# Editing a nanobody against a copper amine oxidase N-terminal domain-containing protein

A tryptophan on a β-strand was the lone aromatic residue at the chosen site of this target, a copper amine oxidase N-terminal domain-containing protein from Clostridia. All structures and binding outcomes here were computed, and none was tested by experiment.

Target sequence: MTVKVNGKEISFPDQQPYLNKDGRTMVPVRFISESLGAKVSWDEKTKTVTITGKDRAGESRTVKLKIGENKAVINGKAVTFDTRAEFKNGRTMVPLRFVSEVLGAKVTWDQNTKTVDINE

Starting nanobody: QVQLVESGGGVVQAGGSLRLSCAASGSGFDIISLAWYRQAPGNVRRLVAAIQYNGPATNYEDSVRGRFTISRDNAENTVSLQMNSLKPEDTAIYYCNVEYFDERRGKFTQSWGQGTQVTVSS

Predicted structure:
């Protein structure tokens, strides 16, 4: 699986996308979010990843997710997934559904090239 | 929308075998992965096996490893579960699940089948 953000391929040097124990395709959230221009921070005390940026309408967007939970909080509002955020080989991994529903970007999939195209 | 139709459930004696099948139909979707889940009475639904649509990766629940084999036929958009050496503990409703890209909505999402009963008598 290849991931492109605004036409540029994202490198995953530590952890490639994988099929997790819930049968979901997991991707590294930091590289994708930073390529979309978001700031990503880690709070060791709460085990929480915070992603701050803007949605497609230009509105401020703050996403919080905690390792081991099956939800993200978007501007204070919970969104639930059917798998949990995972930490693998030093990277926070999220389901593909997170990318299309949470990051505020437009996504397309190319079955022939196995490519996720993410554009703002 | 994707529609999922499961088949192959039934009653079998311990030590026996069954093959489950699930066909995905509809338009405007691209399959990412396919899975079988099961739910025994009084329990939560949990993964049995999963397979990548366009790659070799699989994942199995530990209790079925070596006994169950997940496979796919991409030309028919089907996933199958070969269940060998069945035990009474394998009794459950088995659900097909598909992770896919919805082309019209521009979203990754998933769908469930209606379930098929597998009963293993001792």
């Amino acid at each position: 699986m290849t991931v492109k953000v605004n036409g540029k391929e994202i490198s995953f040097p530590d952890q490639q996308p994988y099929l997790n124990k819930d049968g979901r395709t997991m991707v590294p959230v930091r590289f994708i979010s930073e390529s979309l221009g978001a700031k990503v921070s880690w709070d060791e005390k709460t085990k929480t990843v915070t992603i701050t940026g803007k949605d497609r309408a230009g509105e401020s967007r703050t996403v919080k997710l905690k390792i081991g939970e099956n939800k993200a909080v978007i501007n204070g509002k919970a969104v639930t997934f059917d798998t949990r955020a995972e930490f693998k080989n030093g990277r926070t991994m999220v389901p593909l559904r997170f990318v299309s529903e949470v990051l505020g970007a437009k996504v397309t999939w190319d079955q022939n090239t196995k490519t996720v195209d993410i554009n703002e | 929308q994707v529609q999922l139709v499961e088949s192959g459930g039934g009653v079998v004696q311990a030590g026996g075998s069954l093959r489950l099948s699930c066909a995905a139909s509809g338009s405007g979707f691209d399959i990412i992965s396919l899975a079988w889940y099961r739910q025994a009475p009084g329990n939560v639904r949990r993964l049995v096996a999963a397979i990548q649509y366009n790659g070799p990766a699989t994942n199995y629940e530990d209790s079925v490893r070596g006994r169950f084999t997940i496979s796919r036929d991409n030309a028919e958009n089907t996933v199958s579960l070969q269940m060998n050496s069945l035990k009474p503990e394998d009794t459950a409703i088995y659900y097909c699940n598909v992770e896919y890209f919805d082309e019209r909505r521009g979203k990754f999402t998933q769908s469930w089948g209606q379930g098929t009963q597998v009963t293993v008598s001792s």

Numbering runs sequentially along each chain, without an antibody scheme. At the start, the binder's CDR1 and CDR3 loops met at the target's Trp109, while CDR2 and the framework lay against target residues Leu19 to Gly23. Each design was made from the running best and compared with it.

## The target strands carrying Trp109 and Thr25

The first design put isoleucine in place of Asn97 and leucine in place of Phe101, both in CDR3, and was predicted to bind more weakly. Asn97 had hydrogen-bonded to the target's Arg24, and Phe101 had rested on its Val107, Thr108 and Trp109. No reliable pose emerged, and losing either the amide or the ring could have been responsible.

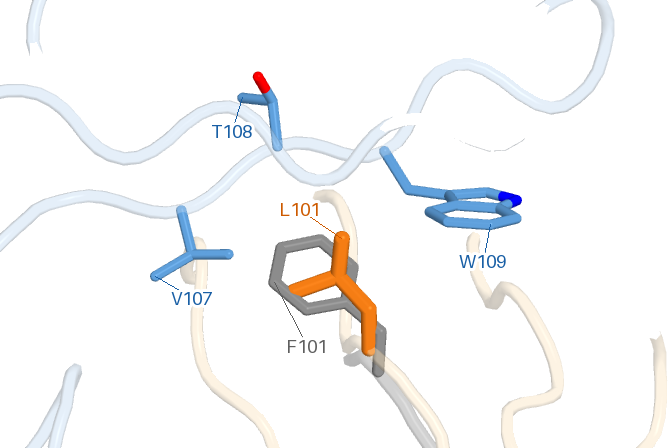
Leucine (orange) in place of the binder's Phe101 (gray), with target residues Val107, Thr108 and Trp109 in blue. Dashes in these pictures mark polar contacts in a single prediction; the discussion ignores those that don't recur across predictions.

Asparagine in place of Ser33 in CDR1, with aspartate in place of Gly106 in CDR3, was predicted to be helpful. Serine had hydrogen-bonded to the target's Gly23 backbone; asparagine instead lay against its Leu19 and bonded to Thr25. Binder position 106 only grazed the target before and after, so Asn33 seemed the likelier contributor, though neither edit was tested alone. Elsewhere, the binder's Ala57 reached Leu19, while its Glu99 and Gln110 lost bonds to the target's Thr25 side chain and Asp82, respectively. This became the running best.

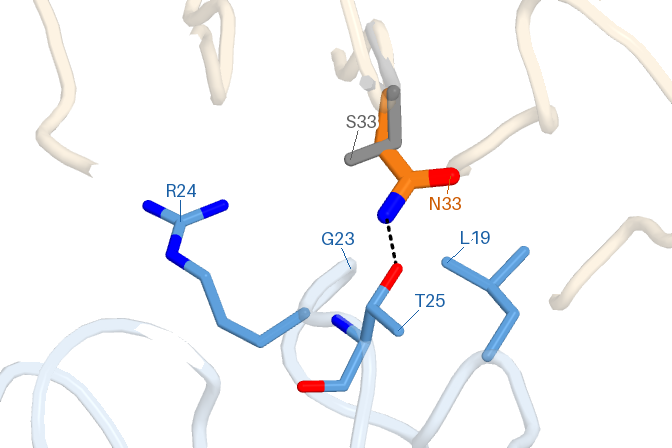
Asparagine in place of the binder's Ser33, with target Leu19, Gly23, Arg24 and Thr25.

Glutamate in place of Asp30 in CDR1 and asparagine in place of Asp106 in CDR3 were together computed to be strongly unfavorable. Asp30 had touched the target's Trp109 and Gln111, while Asp106 was peripheral. The design could not be placed confidently, and the old contacts did not explain so large a cost for such conservative edits.

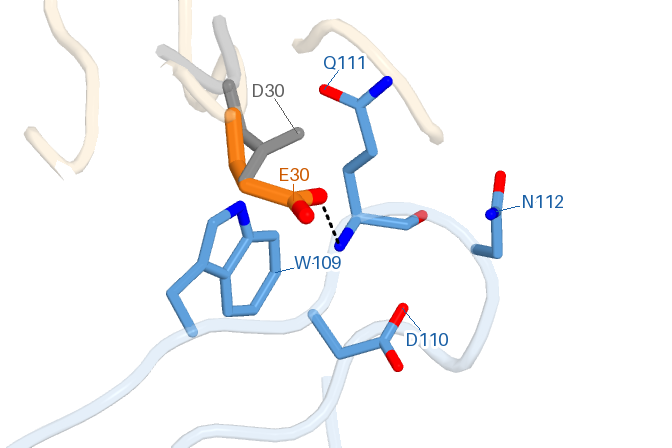
Glutamate in place of the binder's Asp30, with target Trp109, Asp110, Gln111 and Asn112.

Histidine in place of the binder's Asn33, on its own, was predicted to be very damaging. Where asparagine had engaged the target's Leu19 and Thr25, histidine gave no dependable pose. It too can form hydrogen bonds, so its larger, rigid ring was probably the obstacle.

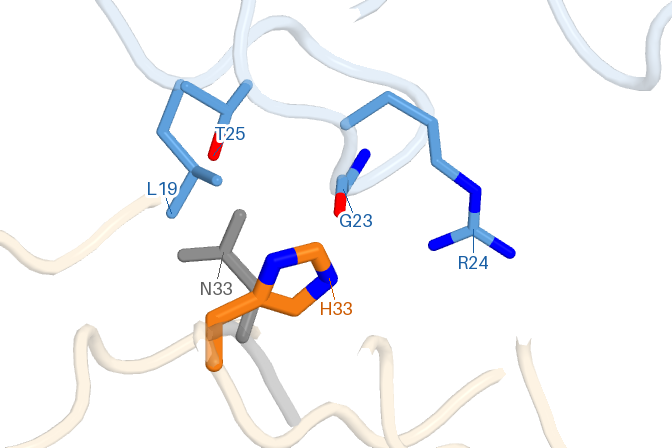
Histidine in place of the binder's Asn33, with target Leu19, Gly23, Arg24 and Thr25.

## Around the target's Trp109 and Gln111

With proline in place of Tyr53 in CDR2 and isoleucine in place of Phe101 in CDR3, the nanobody was predicted to bind far more weakly. Tyr53 had leaned on the target's Gln111, and Phe101 on its Trp109 strand. The new pose was uncertain. Proline may have bent the loop, or branched isoleucine may have covered the strand less well than a flat ring.

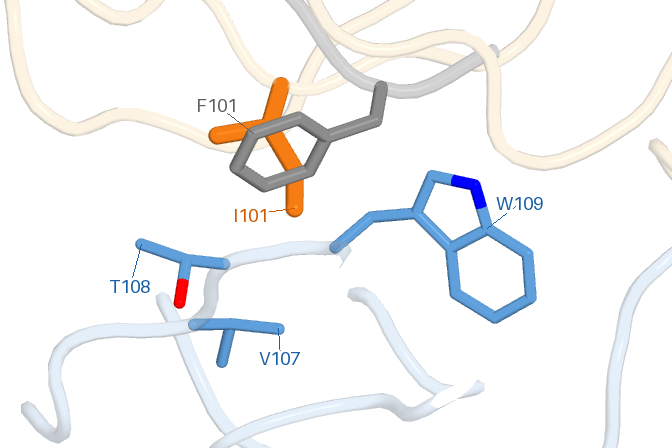
Isoleucine in place of the binder's Phe101, with target Val107, Thr108 and Trp109.

Serine in place of the binder's Asp30 was expected to hurt. The shorter side chain still reached the target's Gln111 but no longer its Trp109. The binder's Asn59 also lost a hydrogen bond to the target's Leu19 backbone. These losses apparently outweighed a restored bond from binder Gln110 to target Asp82.

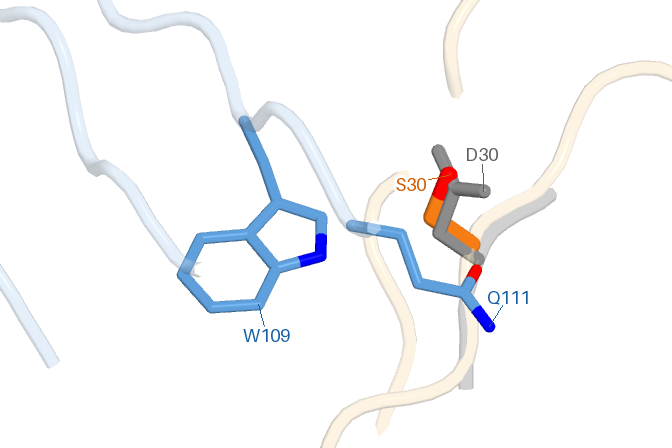
Serine in place of the binder's Asp30, with target Trp109 and Gln111.

Phenylalanine in place of both Ile32 in CDR1 and Ala57 in CDR2 was predicted to be very harmful. Ile32 had sat against the target's Trp109 and Ala57 against its Leu19. No convincing complex resulted, perhaps because one or both hydrophobic spots lacked room for a ring.

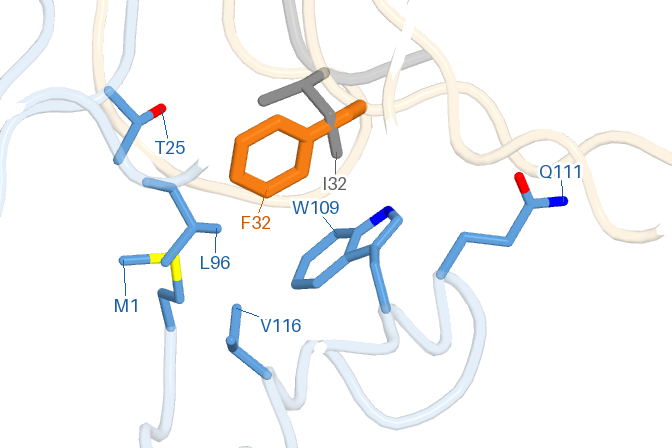
Phenylalanine in place of the binder's Ile32, with target residues including Thr25, Leu96, Trp109 and Val116.

The next design carried leucine in place of the binder's Ile32, tryptophan in place of Phe101 and alanine in place of Thr109, and was computed to be highly unfavorable. Ile32 and Phe101 had both contacted the target's Trp109, whereas Thr109, in CDR3, merely brushed its Arg97. Disturbed packing around Trp109 was a plausible cause, but there was no reliable pose to check.

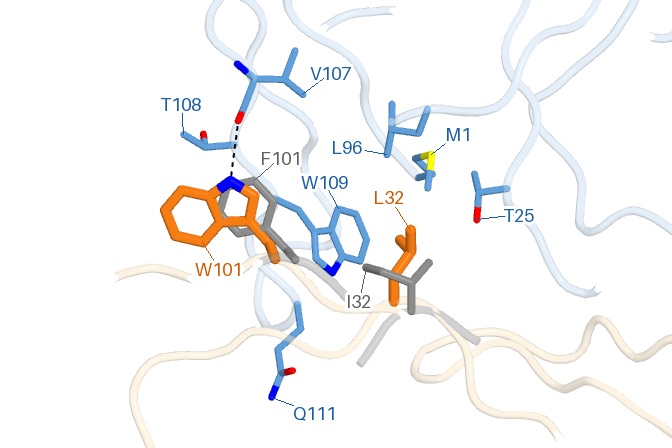
Tryptophan in place of the binder's Phe101 and leucine in place of Ile32, with target residues including Leu96, Val107 and Trp109.

## Where CDR1 and CDR2 met the target

Phenylalanine in place of the binder's Asn33, with valine in place of its Thr109, was expected to hurt badly. Phenylalanine's side chain could not supply asparagine's hydrogen bond to the target's Thr25, and the design found no clear placement. This echoed the histidine result, although the edit at the peripheral Thr109 could have contributed.

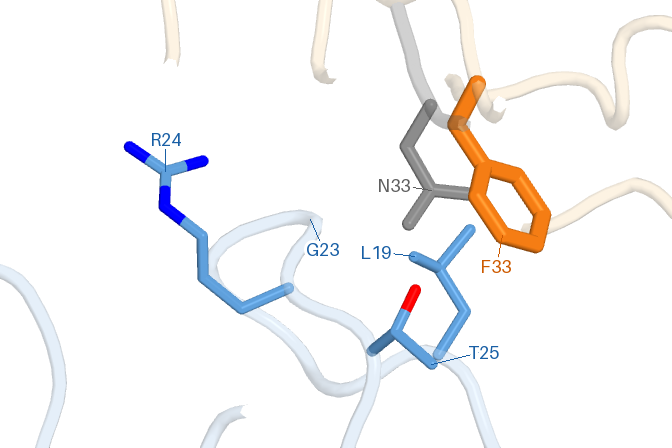
Phenylalanine in place of the binder's Asn33, with target Leu19, Gly23, Arg24 and Thr25.

Tyrosine in place of both Ala50 and Asn54 in CDR2 was predicted to be severely damaging. Ala50 had touched the target's Leu19, while Asn54 had lain against its Lys114 and made a backbone hydrogen bond to it. The pose became unreliable, possibly through crowding at either position.

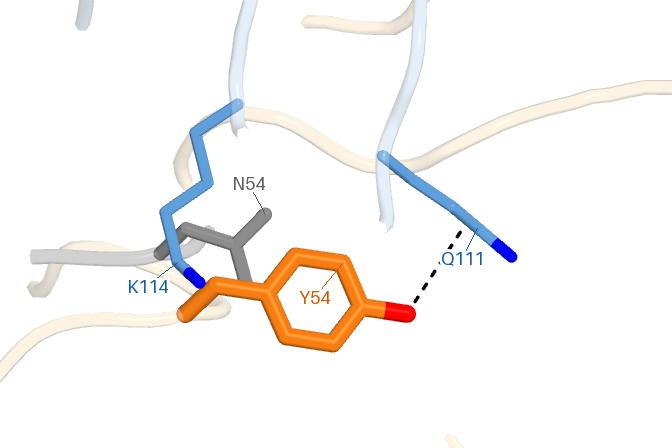
Tyrosine in place of the binder's Asn54, with target Gln111 and Lys114.

A binder with valine in place of Ile32 and phenylalanine in place of Ala57 was predicted to bind much more weakly. The original residues had met the target's Trp109 and Leu19, respectively, and again no trustworthy pose appeared. Both designs containing Phe57 fared badly, suggesting crowding at Leu19, but both also altered Ile32, so the blame could not be assigned.

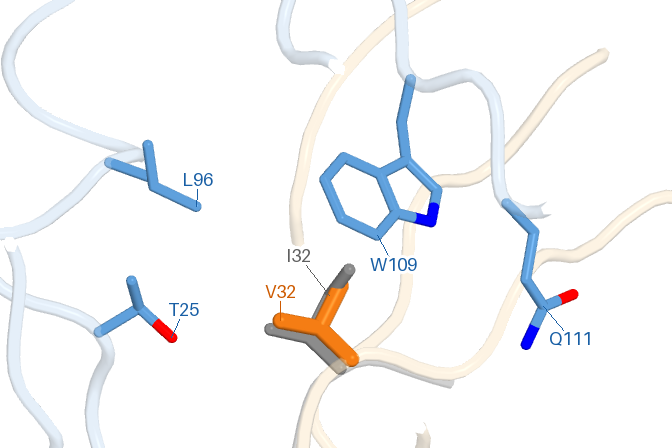
Valine in place of the binder's Ile32, with target Thr25, Leu96, Trp109 and Gln111.

## Along CDR3

Asparagine in place of Gln110 in CDR3 was predicted to be advantageous. Glutamine had hydrogen-bonded to the target's Arg24 but only rested against its Asp82; asparagine bonded to both. An amide can accept a hydrogen bond from arginine while donating one to aspartate, and the shorter side chain seemed better placed to do so. The edit was carried forward.

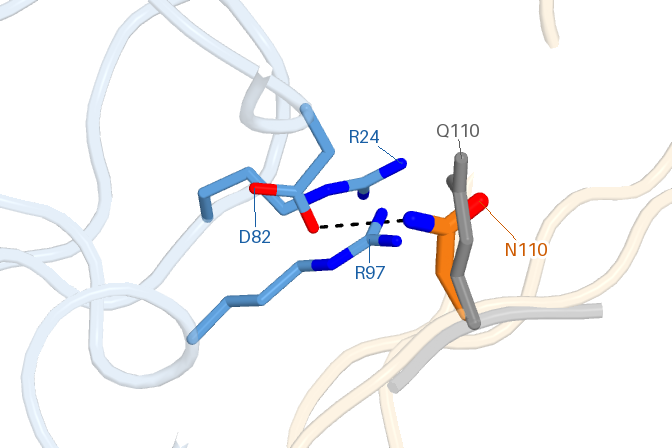
Asparagine in place of the binder's Gln110, with target Arg24, Asp82 and Arg97.

Tyrosine in place of Glu103 in CDR3 was predicted to be harmless, with no clear gain. Glutamate had made no lasting contact, whereas tyrosine hydrogen-bonded to the target's Trp109 backbone. However, the binder's Asn54 lost a bond to target Gln111, which may have cancelled the benefit. The running best kept Glu103.

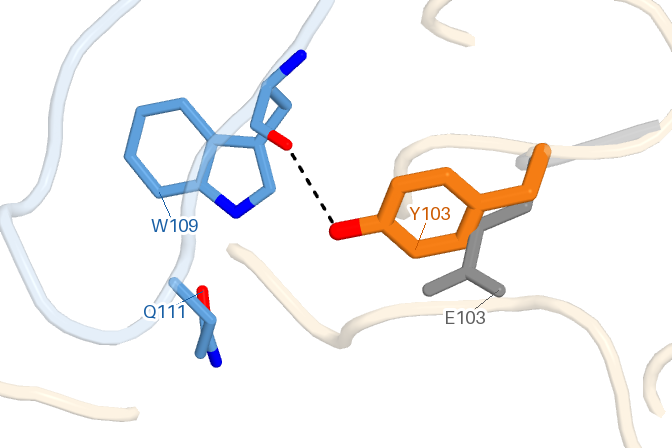
Tyrosine in place of the binder's Glu103, with target Trp109 and Gln111.

## Across the target's Leu19 and Trp109 patches

Methionine in place of the binder's Asn33, valine in place of Gln52 and tyrosine in place of Thr109 were computed to be very unfavorable together. Asn33 and Gln52, the latter in CDR2, had both touched the target's Leu19, and Thr109 had skimmed its Arg97. Greasier side chains might seem suited to leucine, yet no credible pose formed. Losing the bond to target Thr25 was one possible reason.

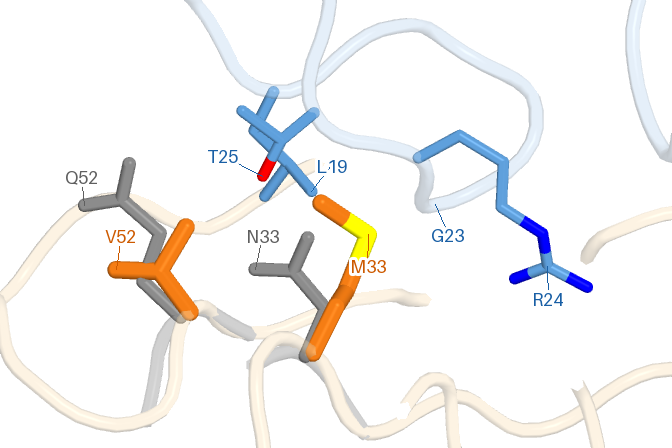
Methionine in place of the binder's Asn33 and valine in place of Gln52, laid onto the earlier pose, with target Leu19, Gly23, Arg24 and Thr25.

Leucine in place of each of the binder's Asp30, Ala50 and Phe108 was predicted to be highly harmful. Phe108, in CDR3, had nestled among the target's Leu96, Val107, Trp109 and Val116, a hydrophobic patch that leucine may have filled poorly. With the pose undetermined, the edits at position 30 near Trp109 and position 50 near Leu19 also remained suspects.

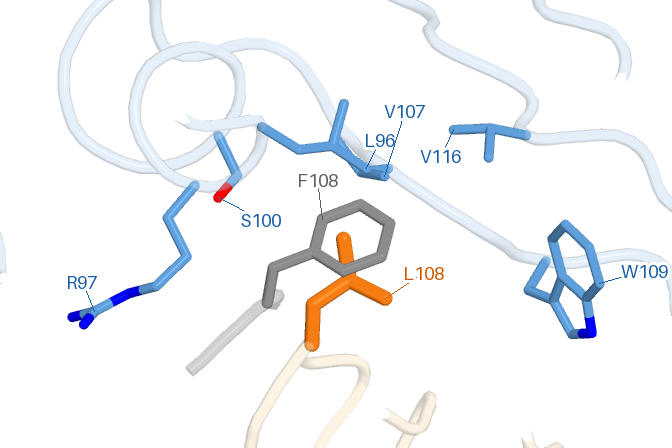
Leucine in place of the binder's Phe108, with target residues including Leu96, Val107, Trp109 and Val116.

With serine in place of Asp30, asparagine in place of Gln52 and tyrosine in place of Glu103, the nanobody was predicted to bind more tightly. Tyr103 now lay against the target's Trp109 as well as bonding to its backbone, while Ser30 and Asn52 retained only faint contact. The binder's Ile31 lost its backbone bond to target Gln111, Tyr53 its contact there, and Asn54 its backbone bond to target Lys114.

The added aromatic contact may have outweighed those losses. Yet Ser30 alone had been computed as unfavorable, Tyr103 alone as neutral, and Asn52 was never isolated, so the credit belonged to the combination. It became the running best.

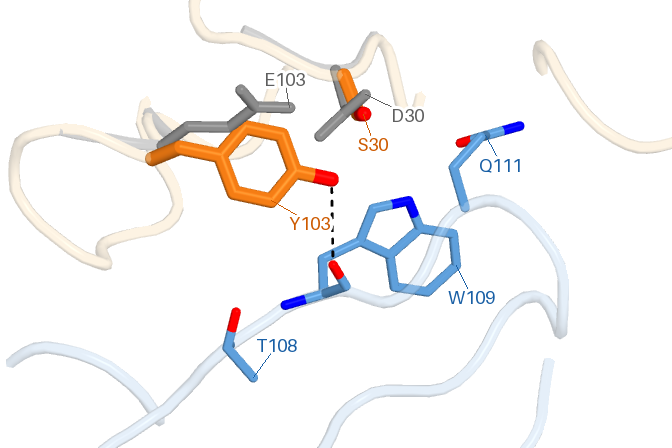
Serine in place of the binder's Asp30 and tyrosine in place of Glu103, with target Thr108, Trp109 and Gln111.

Serine in place of the binder's Tyr103 was computed to be unfavorable. Both the packing against the target's Trp109 and the bond to its backbone disappeared, presumably because serine could not reach. This supported a role for tyrosine in this background.

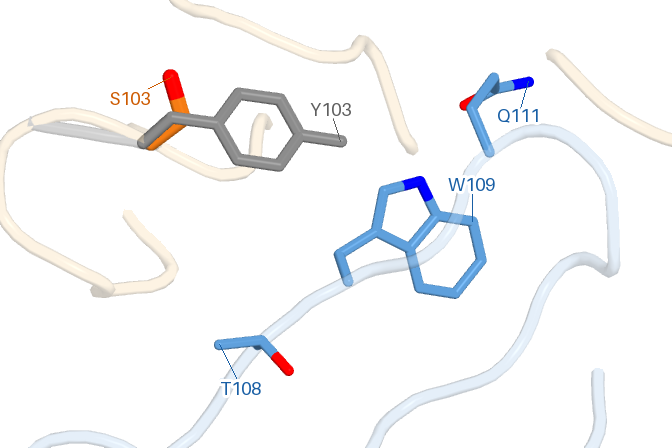
Serine in place of the binder's Tyr103, with target Thr108, Trp109 and Gln111.

Leucine in place of the binder's Ile31, lysine in place of Ile32 and glutamine in place of Phe108 were expected to hurt greatly. Ile31 had scarcely met the target's Gln111, but Ile32 and Phe108 had both pressed against its Trp109. No dependable pose remained, plausibly because charged or polar groups are costly to bury against a hydrophobic surface.

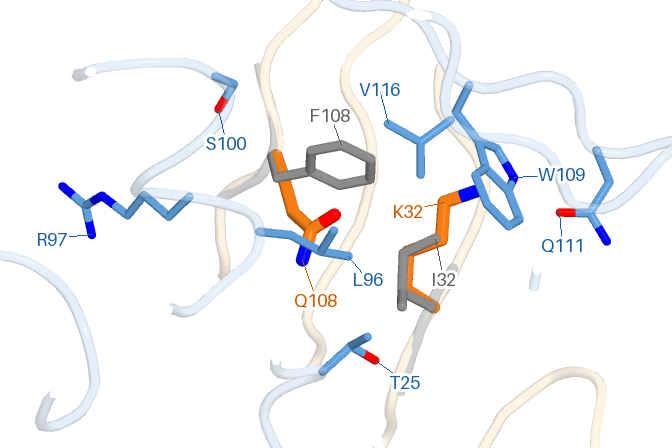
Glutamine in place of the binder's Phe108 and lysine in place of Ile32, laid onto the earlier pose, with target residues including Leu96, Ser100, Trp109 and Val116.

## The whole interface

The best design overall differed from the start by Ser30, Asn33, Asn52, Tyr103, Asp106 and Asn110. It was predicted to bind far more tightly than the starting nanobody, with a confidently modelled interface.

Final nanobody: QVQLVESGGGVVQAGGSLRLSCAASGSGFSIINLAWYRQAPGNVRRLVAAINYNGPATNYEDSVRGRFTISRDNAENTVSLQMNSLKPEDTAIYYCNVEYFDYRRDKFTNSWGQGTQVTVSS

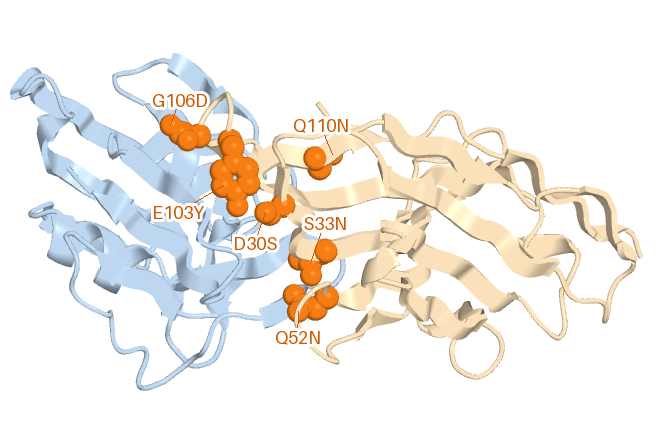
The final complex, with the target pale blue, the binder pale orange and side chains that differ from the start as orange spheres.

The predictions favored a binder that surrounded the target's Trp109 with hydrophobic and aromatic side chains: Ile32 against it, Phe101 along its strand, Phe108 in the adjoining patch, and Tyr103 also bonding to its backbone. They favored short amides at binder positions 33 and 110, the first facing the target's Leu19 and Thr25, the second bridging its Arg24 and Asp82. The binder's Tyr37, Asn54, Asn59, Asn97 and Glu99 supplied further hydrogen bonds, and its small Ala50 and Ala57 sat against Leu19.

In the binder, the predictions argued directly against histidine at 33 and against shrinking Tyr103 to serine. Designs that enlarged Ala50 or Ala57, put hydrophobic residues at 33, or replaced Ile32, Phe101 or Phe108 were also consistently disfavored, although those edits always came alongside others.